Q: What chemical problem does this site on mouse interleukin-2 pose?

A: Acidic and basic side chains sit close together on its helices, beside loops bearing aromatic rings. A binder must cover the nonpolar patches while finding partners for the charges it buries.

Q: The target sequence is: APTSSSTSSSTAEAQQQQQQQQQQQQHLEQLLMDLQELLSRMENYRNLKLPRMLTFKFYLPKQATELKDLQCLEDELGPLRHVLDLTQSKSFQLEDAENFISNIRVTVVKLKGSDNTFECQFDDESATVVDFLRRWIAFCQSIISTSPQ

The starting nanobody is: DVQLVESGGGLVQAGGSLRLSCAASGFTFSDDYMYWGRQAPGKGREWVSGISPTGSRKAYASSVKGRFTISRDNAKNTLYLQMNNLKPEDTALYYCAKGDYGDASLDEIGPYAYWGQGTQVTVSS

Predicted structure:
């Protein structure tokens, strides 16, 4: 019957959209946790005299209000890995840094989508790695707090 | 070992076009900001264009904006510069450069950058 088919189609569509929103929320929370862990590691090493790390420039978008803006974070993951490599002393494991960046990259790609025409509108001022991480943590918190449950 | 090998230069008439390529190896190409620089006879090297690791942001020197287009193919580890409406003042040795993250920026090439050997572009009037 047409009513049965129409109703099933609408219900399946609504359930799929709700499931996608739940997965998106989980990925955002994972990204937030990963960024917070990286920030904690960077703050633990702030007192180390690594002047090159303090001079690294990271760029932030002028506005970051949507998940597609995570393209701007993805653009800086290579630079971020390089900073983490510089913090790897004989007491740190290299695969930890690669694991953190790899996890972040996978999560960012799942969240931002695949729009290959997106261009980041970066702010004129660059940021330190600490400020860079704090700004993306705040982005995640903002999206999570304004998302439907 | 970092290797940057430029190609695609040549002699071209004013108003013409060339496409430069830079084959990269010895590093994770997709992690790095990449640049084109040039050196005209009797002058120092100058920054021409820069591109972010994913290609999501690009910058150009004012003298080439609107005429040159930087791009990258991270699957092929190759950087490109499409040069249109070429002028005699574009005559130079063109270099591909890889930034080092200590001083890297989109609109300048830092002192720790790795440079290729260059490809000659000559624009006749």
């Amino acid at each position: 019957a047409p009513t049965s088919s129409s109703t099933s189609s609408s219900t399946a569509e609504a359930q799929q959209q709700q499931q996608q929103q739940q997965q998106q929320q989980q990925h955002l929370e994972q990204l937030l946790m990963d960024l917070q862990e990286l920030l904690s590691r960077m703050e633990n090493y702030r007192n180390l005299k690594l002047p090159r790390m303090l001079t690294f420039k990271f760029y932030l978008p002028k506005q970051a209000t949507e998940l597609k803006d995570l393209q701007c974070l993805e653009d800086e993951l290579g630079p971020l890995r390089h900073v983490l490599d510089l913090t790897q002393s004989k007491s740190f494991q290299l695969e930890d840094a690669e694991n953190f960046i790899s996890n972040i990259r996978v999560t960012v790609v799942k969240l931002k989508g695949s729009d290959n025409t997106f261009e980041c509108q970066f702010d004129d001022e660059s940021a330190t790695v600490v400020d860079f991480l704090r700004r993306w943590i705040a982005f995640c918190q903002s999206i999570i707090s304004t998302s439907p449950q | 070992d970092v290797q940057l090998v430029e190609s695609g230069g040549g002699l071209v008439q004013a108003g013409g076009s060339l496409r430069l390529s830079c084959a990269a190896s010895g590093f994770t190409f997709s992690d790095d900001y990449m640049y084109w620089g040039r050196q005209a006879p009797g002058k120092g090297r100058e920054w021409v264009s820069g591109i972010s690791p994913t290609g999501s942001r690009k910058a150009y020197a004012s003298s080439v904006k609107g005429r040159f287009t930087i791009s990258r193919d991270n699957a092929k580890n190759t950087l490109y510069l499409q040069m249109n409406n070429l002028k005699p003042e574009d005559t130079a040795l063109y270099y591909c450069a890889k930034g080092d993250y200590g001083d890297a920026s989109l609109d300048e090439i830092g002192p720790y950058a790795y440079w290729g050997q260059g490809t000659q572009v000559t624009v006749s009037s």

With each chain numbered sequentially, how are the nanobody's mutants compared?

A: All structures and binding outcomes here are computed rather than measured. Each mutant is made from the current lead and compared with it.

Q: What's the likely effect of proline 53 to lysine, threonine 54 to tyrosine and aspartate 103 to glutamine?

A: Likely a loss in binding. In CDR2, Pro53 rests against target Asp75, and Thr54 hydrogen-bonds to target Gln71 and Asp75. Larger residues may fit poorly, though the mutant's placement is uncertain.

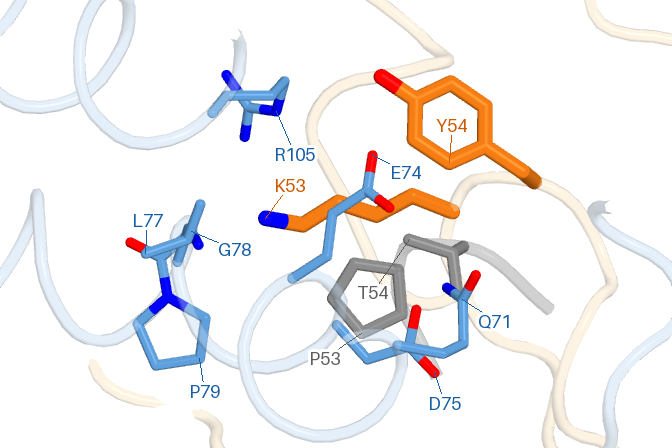
Threonine 54 to tyrosine and proline 53 to lysine, old side chains gray and new orange, with target Gln71 and Asp75 blue. Each close-up shows one of several predicted models, with close polar atoms joined by dashes; the text counts only contacts that most of the models share.

Q: True or false: proline 53 to lysine, threonine 54 to serine and glycine 55 to histidine would boost affinity.

A: False; predicted affinity goes down. All three original residues lie against target Asp75, Gly55 only lightly. The turn's shape may matter, but no reliable pose confirms it.

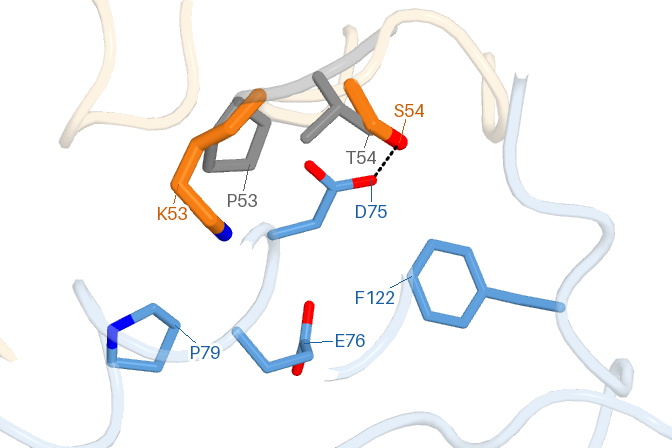
Threonine 54 to serine and proline 53 to lysine near target Asp75, the old binder overlaid on the new pose.

Q: Are glycine 99 to arginine, tyrosine 101 to phenylalanine and aspartate 103 to proline neutral together?

A: No, they're predicted to be beneficial, and this becomes the current lead. The contacts don't explain why. Tyr101 lies against target Phe56, Pro79 and His82, whereas Phe101 only grazes target Arg52, which loses its salt bridge to binder Asp100. Pro103 brushes target Thr55, and Arg99 has no steady partner.

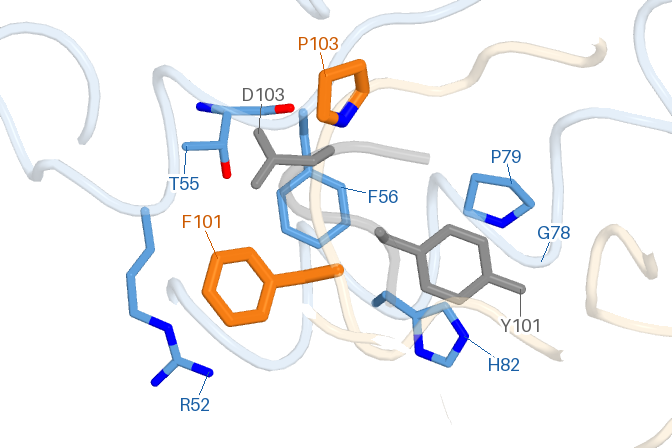
Tyrosine 101 to phenylalanine and aspartate 103 to proline, with target Arg52, Thr55 and Phe56.

Q: What should serine 52 to arginine, alanine 104 to valine and serine 105 to leucine do?

A: Likely a large loss in binding. Binder Ser52 hydrogen-bonds to target Asp75, and Ala104's backbone to target Lys57 and Tyr59. The new contacts are unclear, but arginine may be too bulky despite its complementary charge.

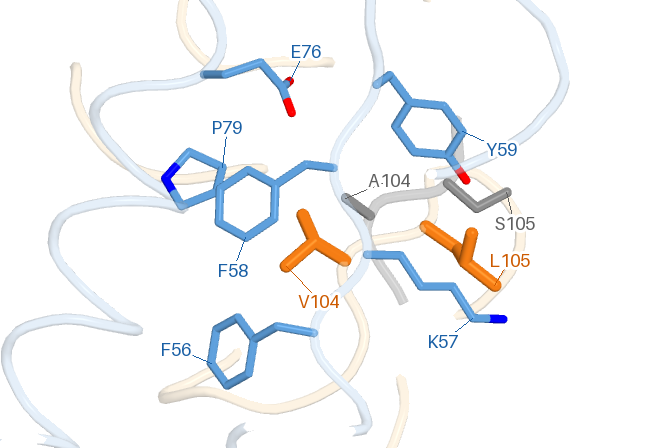
Alanine 104 to valine and serine 105 to leucine, with target Lys57 and Tyr59.

Q: True or false: aspartate 32 to phenylalanine, tyrosine 33 to histidine and phenylalanine 101 to valine would raise affinity.

A: False; modelled affinity falls sharply, leaving no dependable pose. In CDR1, Asp32 hydrogen-bonds to target His82, while Tyr33 bonds to target Glu76 and covers Pro79. Disrupting these plausibly contributes.

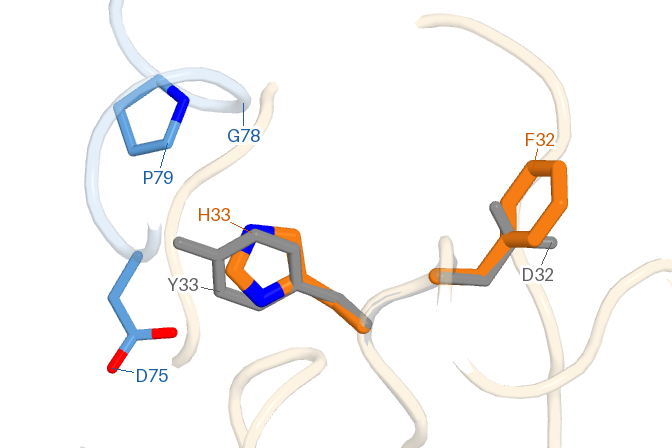
Tyrosine 33 to histidine and aspartate 32 to phenylalanine near target Pro79, the old binder overlaid on the new pose.

Q: Is aspartate 31 to glutamate neutral?

A: No, it's predicted to be detrimental. Binder Asp31 sits against target Gly78 and forms salt bridges with target Arg81 and Arg105. Glutamate's placement is uncertain, but it keeps the charge, so its extra length is the probable problem.

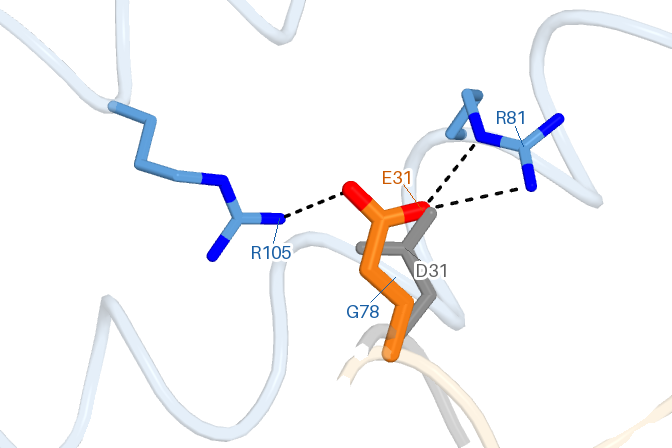
Aspartate 31 to glutamate, with target Gly78, Arg81 and Arg105.

Q: What's expected from tyrosine 33 to lysine, arginine 57 to methionine and glycine 102 to arginine?

A: A large predicted loss in binding. The pose is unresolved, but lysine lacks Tyr33's ring, and methionine cannot reproduce Arg57's salt bridge to target Asp124.

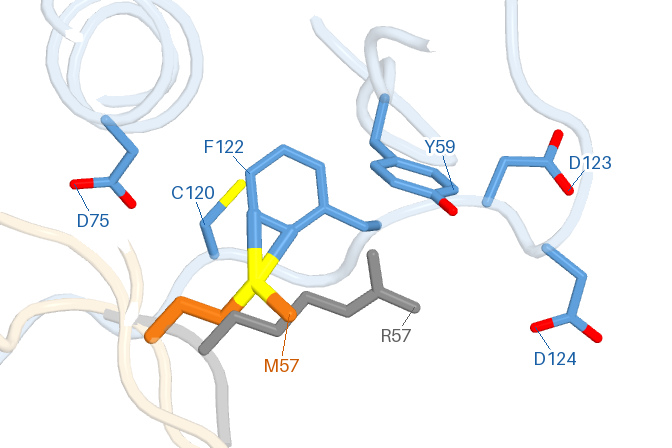
Arginine 57 to methionine, with target Phe122 and Asp124.

Q: True or false: tyrosine 33 to valine, arginine 57 to tryptophan and proline 103 to glutamine would strengthen binding.

A: False; computed affinity drops steeply. Again the binder gives up side chains that bond to target Glu76 and Asp124, a possible cause, although the replacements cannot be placed reliably.

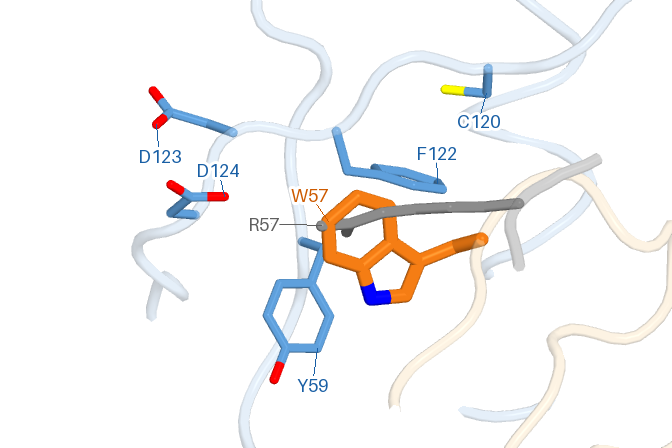
Arginine 57 to tryptophan, with target Phe122 and Asp124.

Q: Is it neutral to change serine 56 to threonine, phenylalanine 101 to methionine and glycine 102 to glutamine?

A: No, it's detrimental in the prediction. Binder Ser56 hydrogen-bonds to target Asp75 and, backbone to backbone, Cys120. Threonine keeps a hydroxyl, the other two positions make only glancing contact in the current lead, and the new pose is doubtful, so the cause stays open.

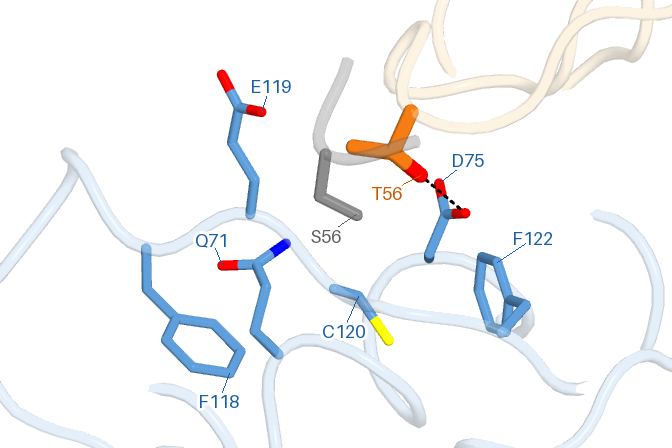
Serine 56 to threonine, with target Asp75 and Cys120.

Q: What's the likely effect of proline 53 to alanine, phenylalanine 101 to tyrosine and aspartate 107 to arginine?

A: Likely a loss in binding. Replacing Pro53 may loosen the turn against target Asp75, but without a trustworthy pose the CDR3 mutations are equally suspect.

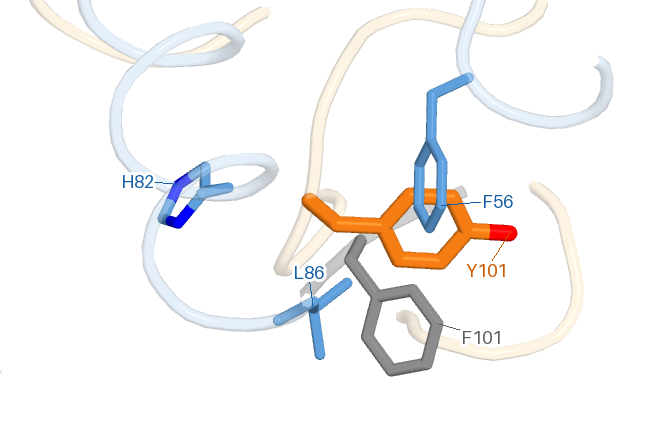
Phenylalanine 101 to tyrosine near target Phe56 and His82, the old binder overlaid on the new pose.

Q: True or false: serine 56 to glutamine, serine 105 to methionine and leucine 106 to methionine would boost affinity.

A: False; predicted affinity stays about level, so the current lead stands. Gln56 trades serine's bond to target Asp75 for bonds to the backbone of target Phe118 and Cys120, and Met105 meets target Lys57. Lost hydrogen bonds to target Tyr59 and Gln71 may offset these gains.

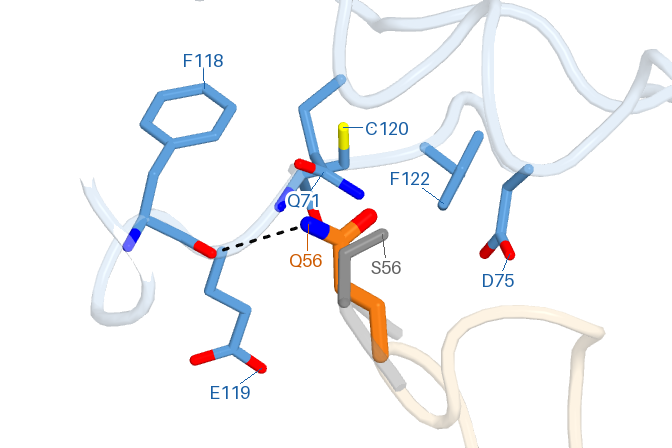
Serine 56 to glutamine, with target Phe118 and Cys120.

Q: Is serine 105 to proline neutral for binding?

A: Yes, neutral as modelled, and it isn't kept. Serine skims target Tyr59; proline skims that ring and target Lys57. Binder Arg57 and Pro103 gain packing without evident benefit.

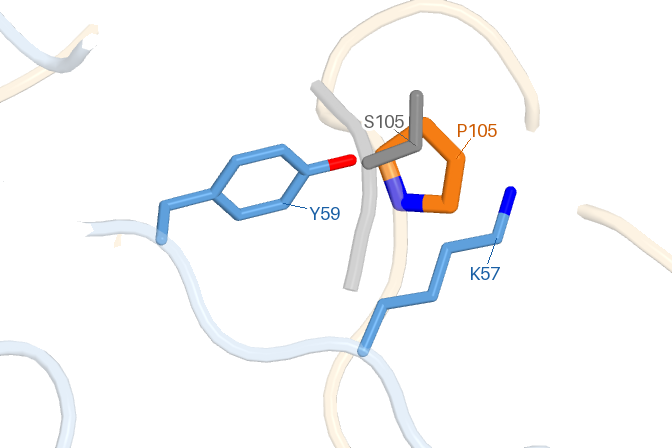
Serine 105 to proline, with target Lys57 and Tyr59.

Q: What should leucine 106 to isoleucine do?

A: Likely a slight gain in binding, making this the current lead. Leu106 packs against target Tyr59 and bonds to it through the backbone, whereas Ile106 hardly reaches it. These contacts don't account for the gain.

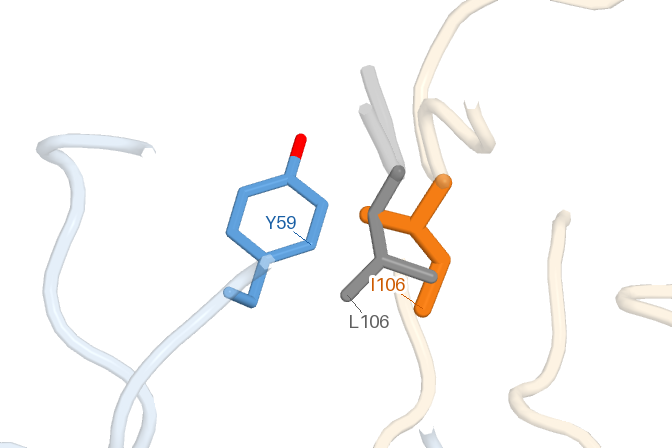
Leucine 106 to isoleucine, with target Tyr59.

Q: True or false: proline 53 to alanine, phenylalanine 101 to tyrosine and aspartate 107 to glycine would improve affinity.

A: False; expected affinity falls a long way. In the current lead, Phe101 lies against target Phe56 and Leu86, where a hydroxyl might be unwelcome. The mutant's pose is uncertain, however, and both losses involving Tyr101 also involve Ala53 and removal of Asp107.

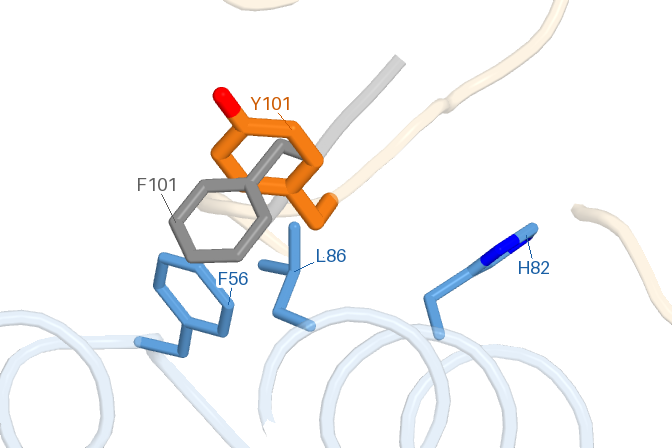
Phenylalanine 101 to tyrosine near target Phe56 and Leu86, the old binder overlaid on the new pose.

Q: Are aspartate 31 to leucine, aspartate 32 to threonine and serine 52 to leucine neutral?

A: No, they're predicted to be very detrimental. No clear pose emerges, but leucines can supply neither Asp31's salt bridges to the target arginines nor Ser52's hydrogen bond to target Asp75.

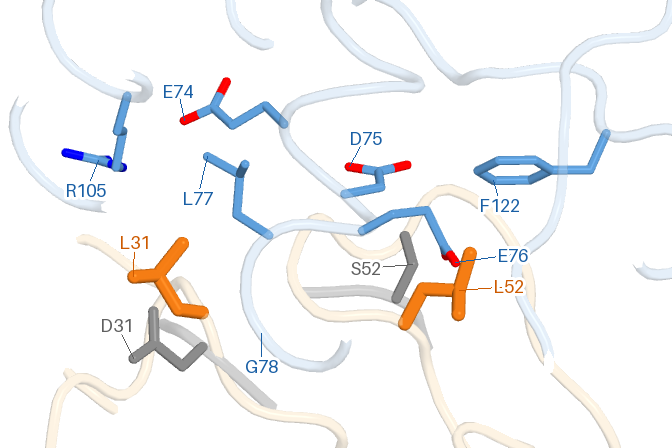
Aspartate 31 to leucine and serine 52 to leucine, with target Asp75 and Arg105.

Q: What's the likely effect of aspartate 31 to phenylalanine, tyrosine 33 to histidine and glycine 102 to phenylalanine?

A: Likely a loss in binding. Phe31 offers the target arginines no negative charge, and His33 may not reach target Glu76 as tyrosine does. The new arrangement is uncertain.

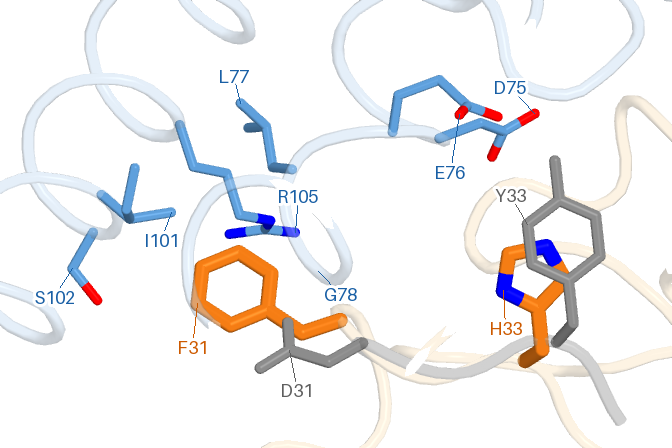
Aspartate 31 to phenylalanine and tyrosine 33 to histidine, with target Glu76 and Arg105.

Q: True or false: serine 56 to tyrosine, proline 103 to phenylalanine and alanine 104 to leucine would raise affinity.

A: False; computed affinity stays roughly level, and the current lead remains. Tyr56 bonds to target Lys112 instead of Asp75 and Cys120, Phe103's backbone bonds to target Thr55, and Leu104 covers target Phe56 and Pro79. Binder Tyr33, Ser52 and Thr54 lose contacts, perhaps cancelling the benefit.

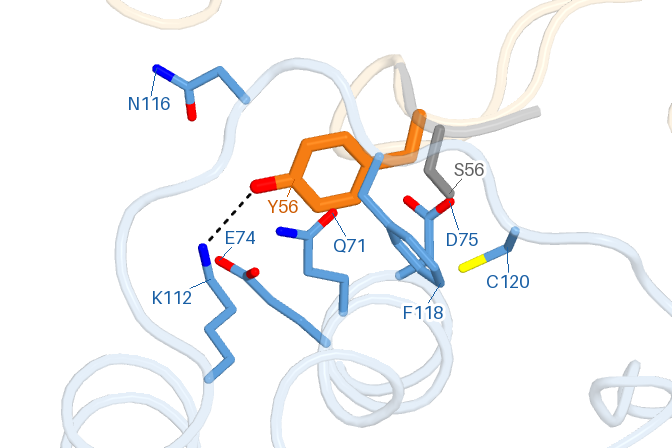
Serine 56 to tyrosine, with target Asp75 and Lys112.

Q: Are serine 56 to valine, aspartate 100 to threonine and tyrosine 112 to aspartate neutral together?

A: No, they're predicted to be strongly beneficial, and all are kept. Val56 gives up serine's hydrogen bond to target Asp75 but packs against it and target Cys120, preserving the backbone bond. Binder Pro53 gains contact with target Pro79, while Thr54 loses its bond to target Gln71. Snugger packing may help, but binder positions 100 and 112, without steady target contact before or after, could contribute indirectly.

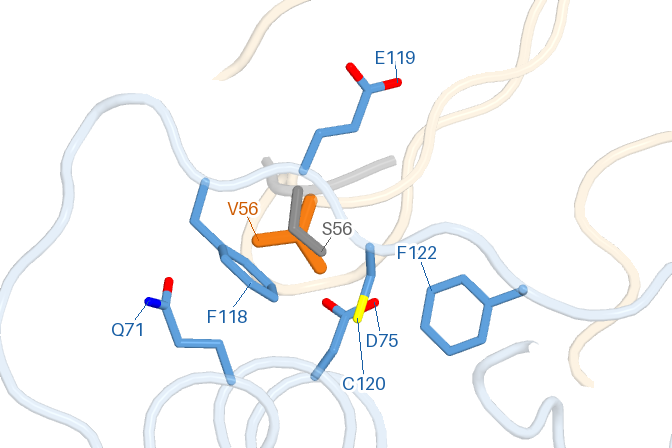
Serine 56 to valine, with target Asp75 and Cys120.

Q: Which design is best overall?

A: That mutant, predicted to bind far better than the start, with moderate confidence in its interface. It carries Val56, Arg99, Thr100, Phe101, Pro103, Ile106 and Asp112.

Its sequence is: DVQLVESGGGLVQAGGSLRLSCAASGFTFSDDYMYWGRQAPGKGREWVSGISPTGVRKAYASSVKGRFTISRDNAKNTLYLQMNNLKPEDTALYYCAKRTFGPASIDEIGPDAYWGQGTQVTVSS

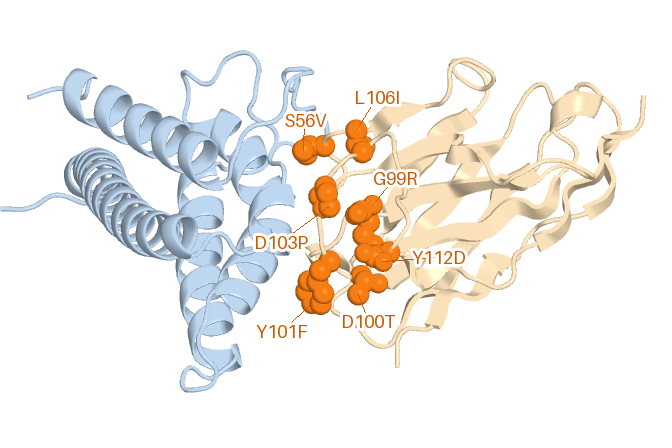
The final complex, target pale blue and binder pale orange, with side chains that differ from the start as orange spheres.

Q: What does this target want from a binder?

A: The predictions favor an interface carried by CDR1 and CDR2. In CDR1, that means a short acid at 31 for target Arg81 and Arg105, a hydrogen-bonding residue at 32 for target His82, and tyrosine at 33 for target Glu76 and Pro79.

In CDR2, they favor small hydroxyl residues at 52 and 54 flanking Pro53, all against target Asp75. Position 56 tolerates variety, with compact valine in the best design, and Arg57 lies against target Tyr59 and Phe122. In CDR3, nonpolar Phe101 and Pro103 rest on target Arg52 and Lys57.

They disfavor lengthening Asp31 and, on the weaker evidence of combined mutations, removing its charge, replacing Tyr33 or Pro53, or putting bulky side chains at 52 and 54.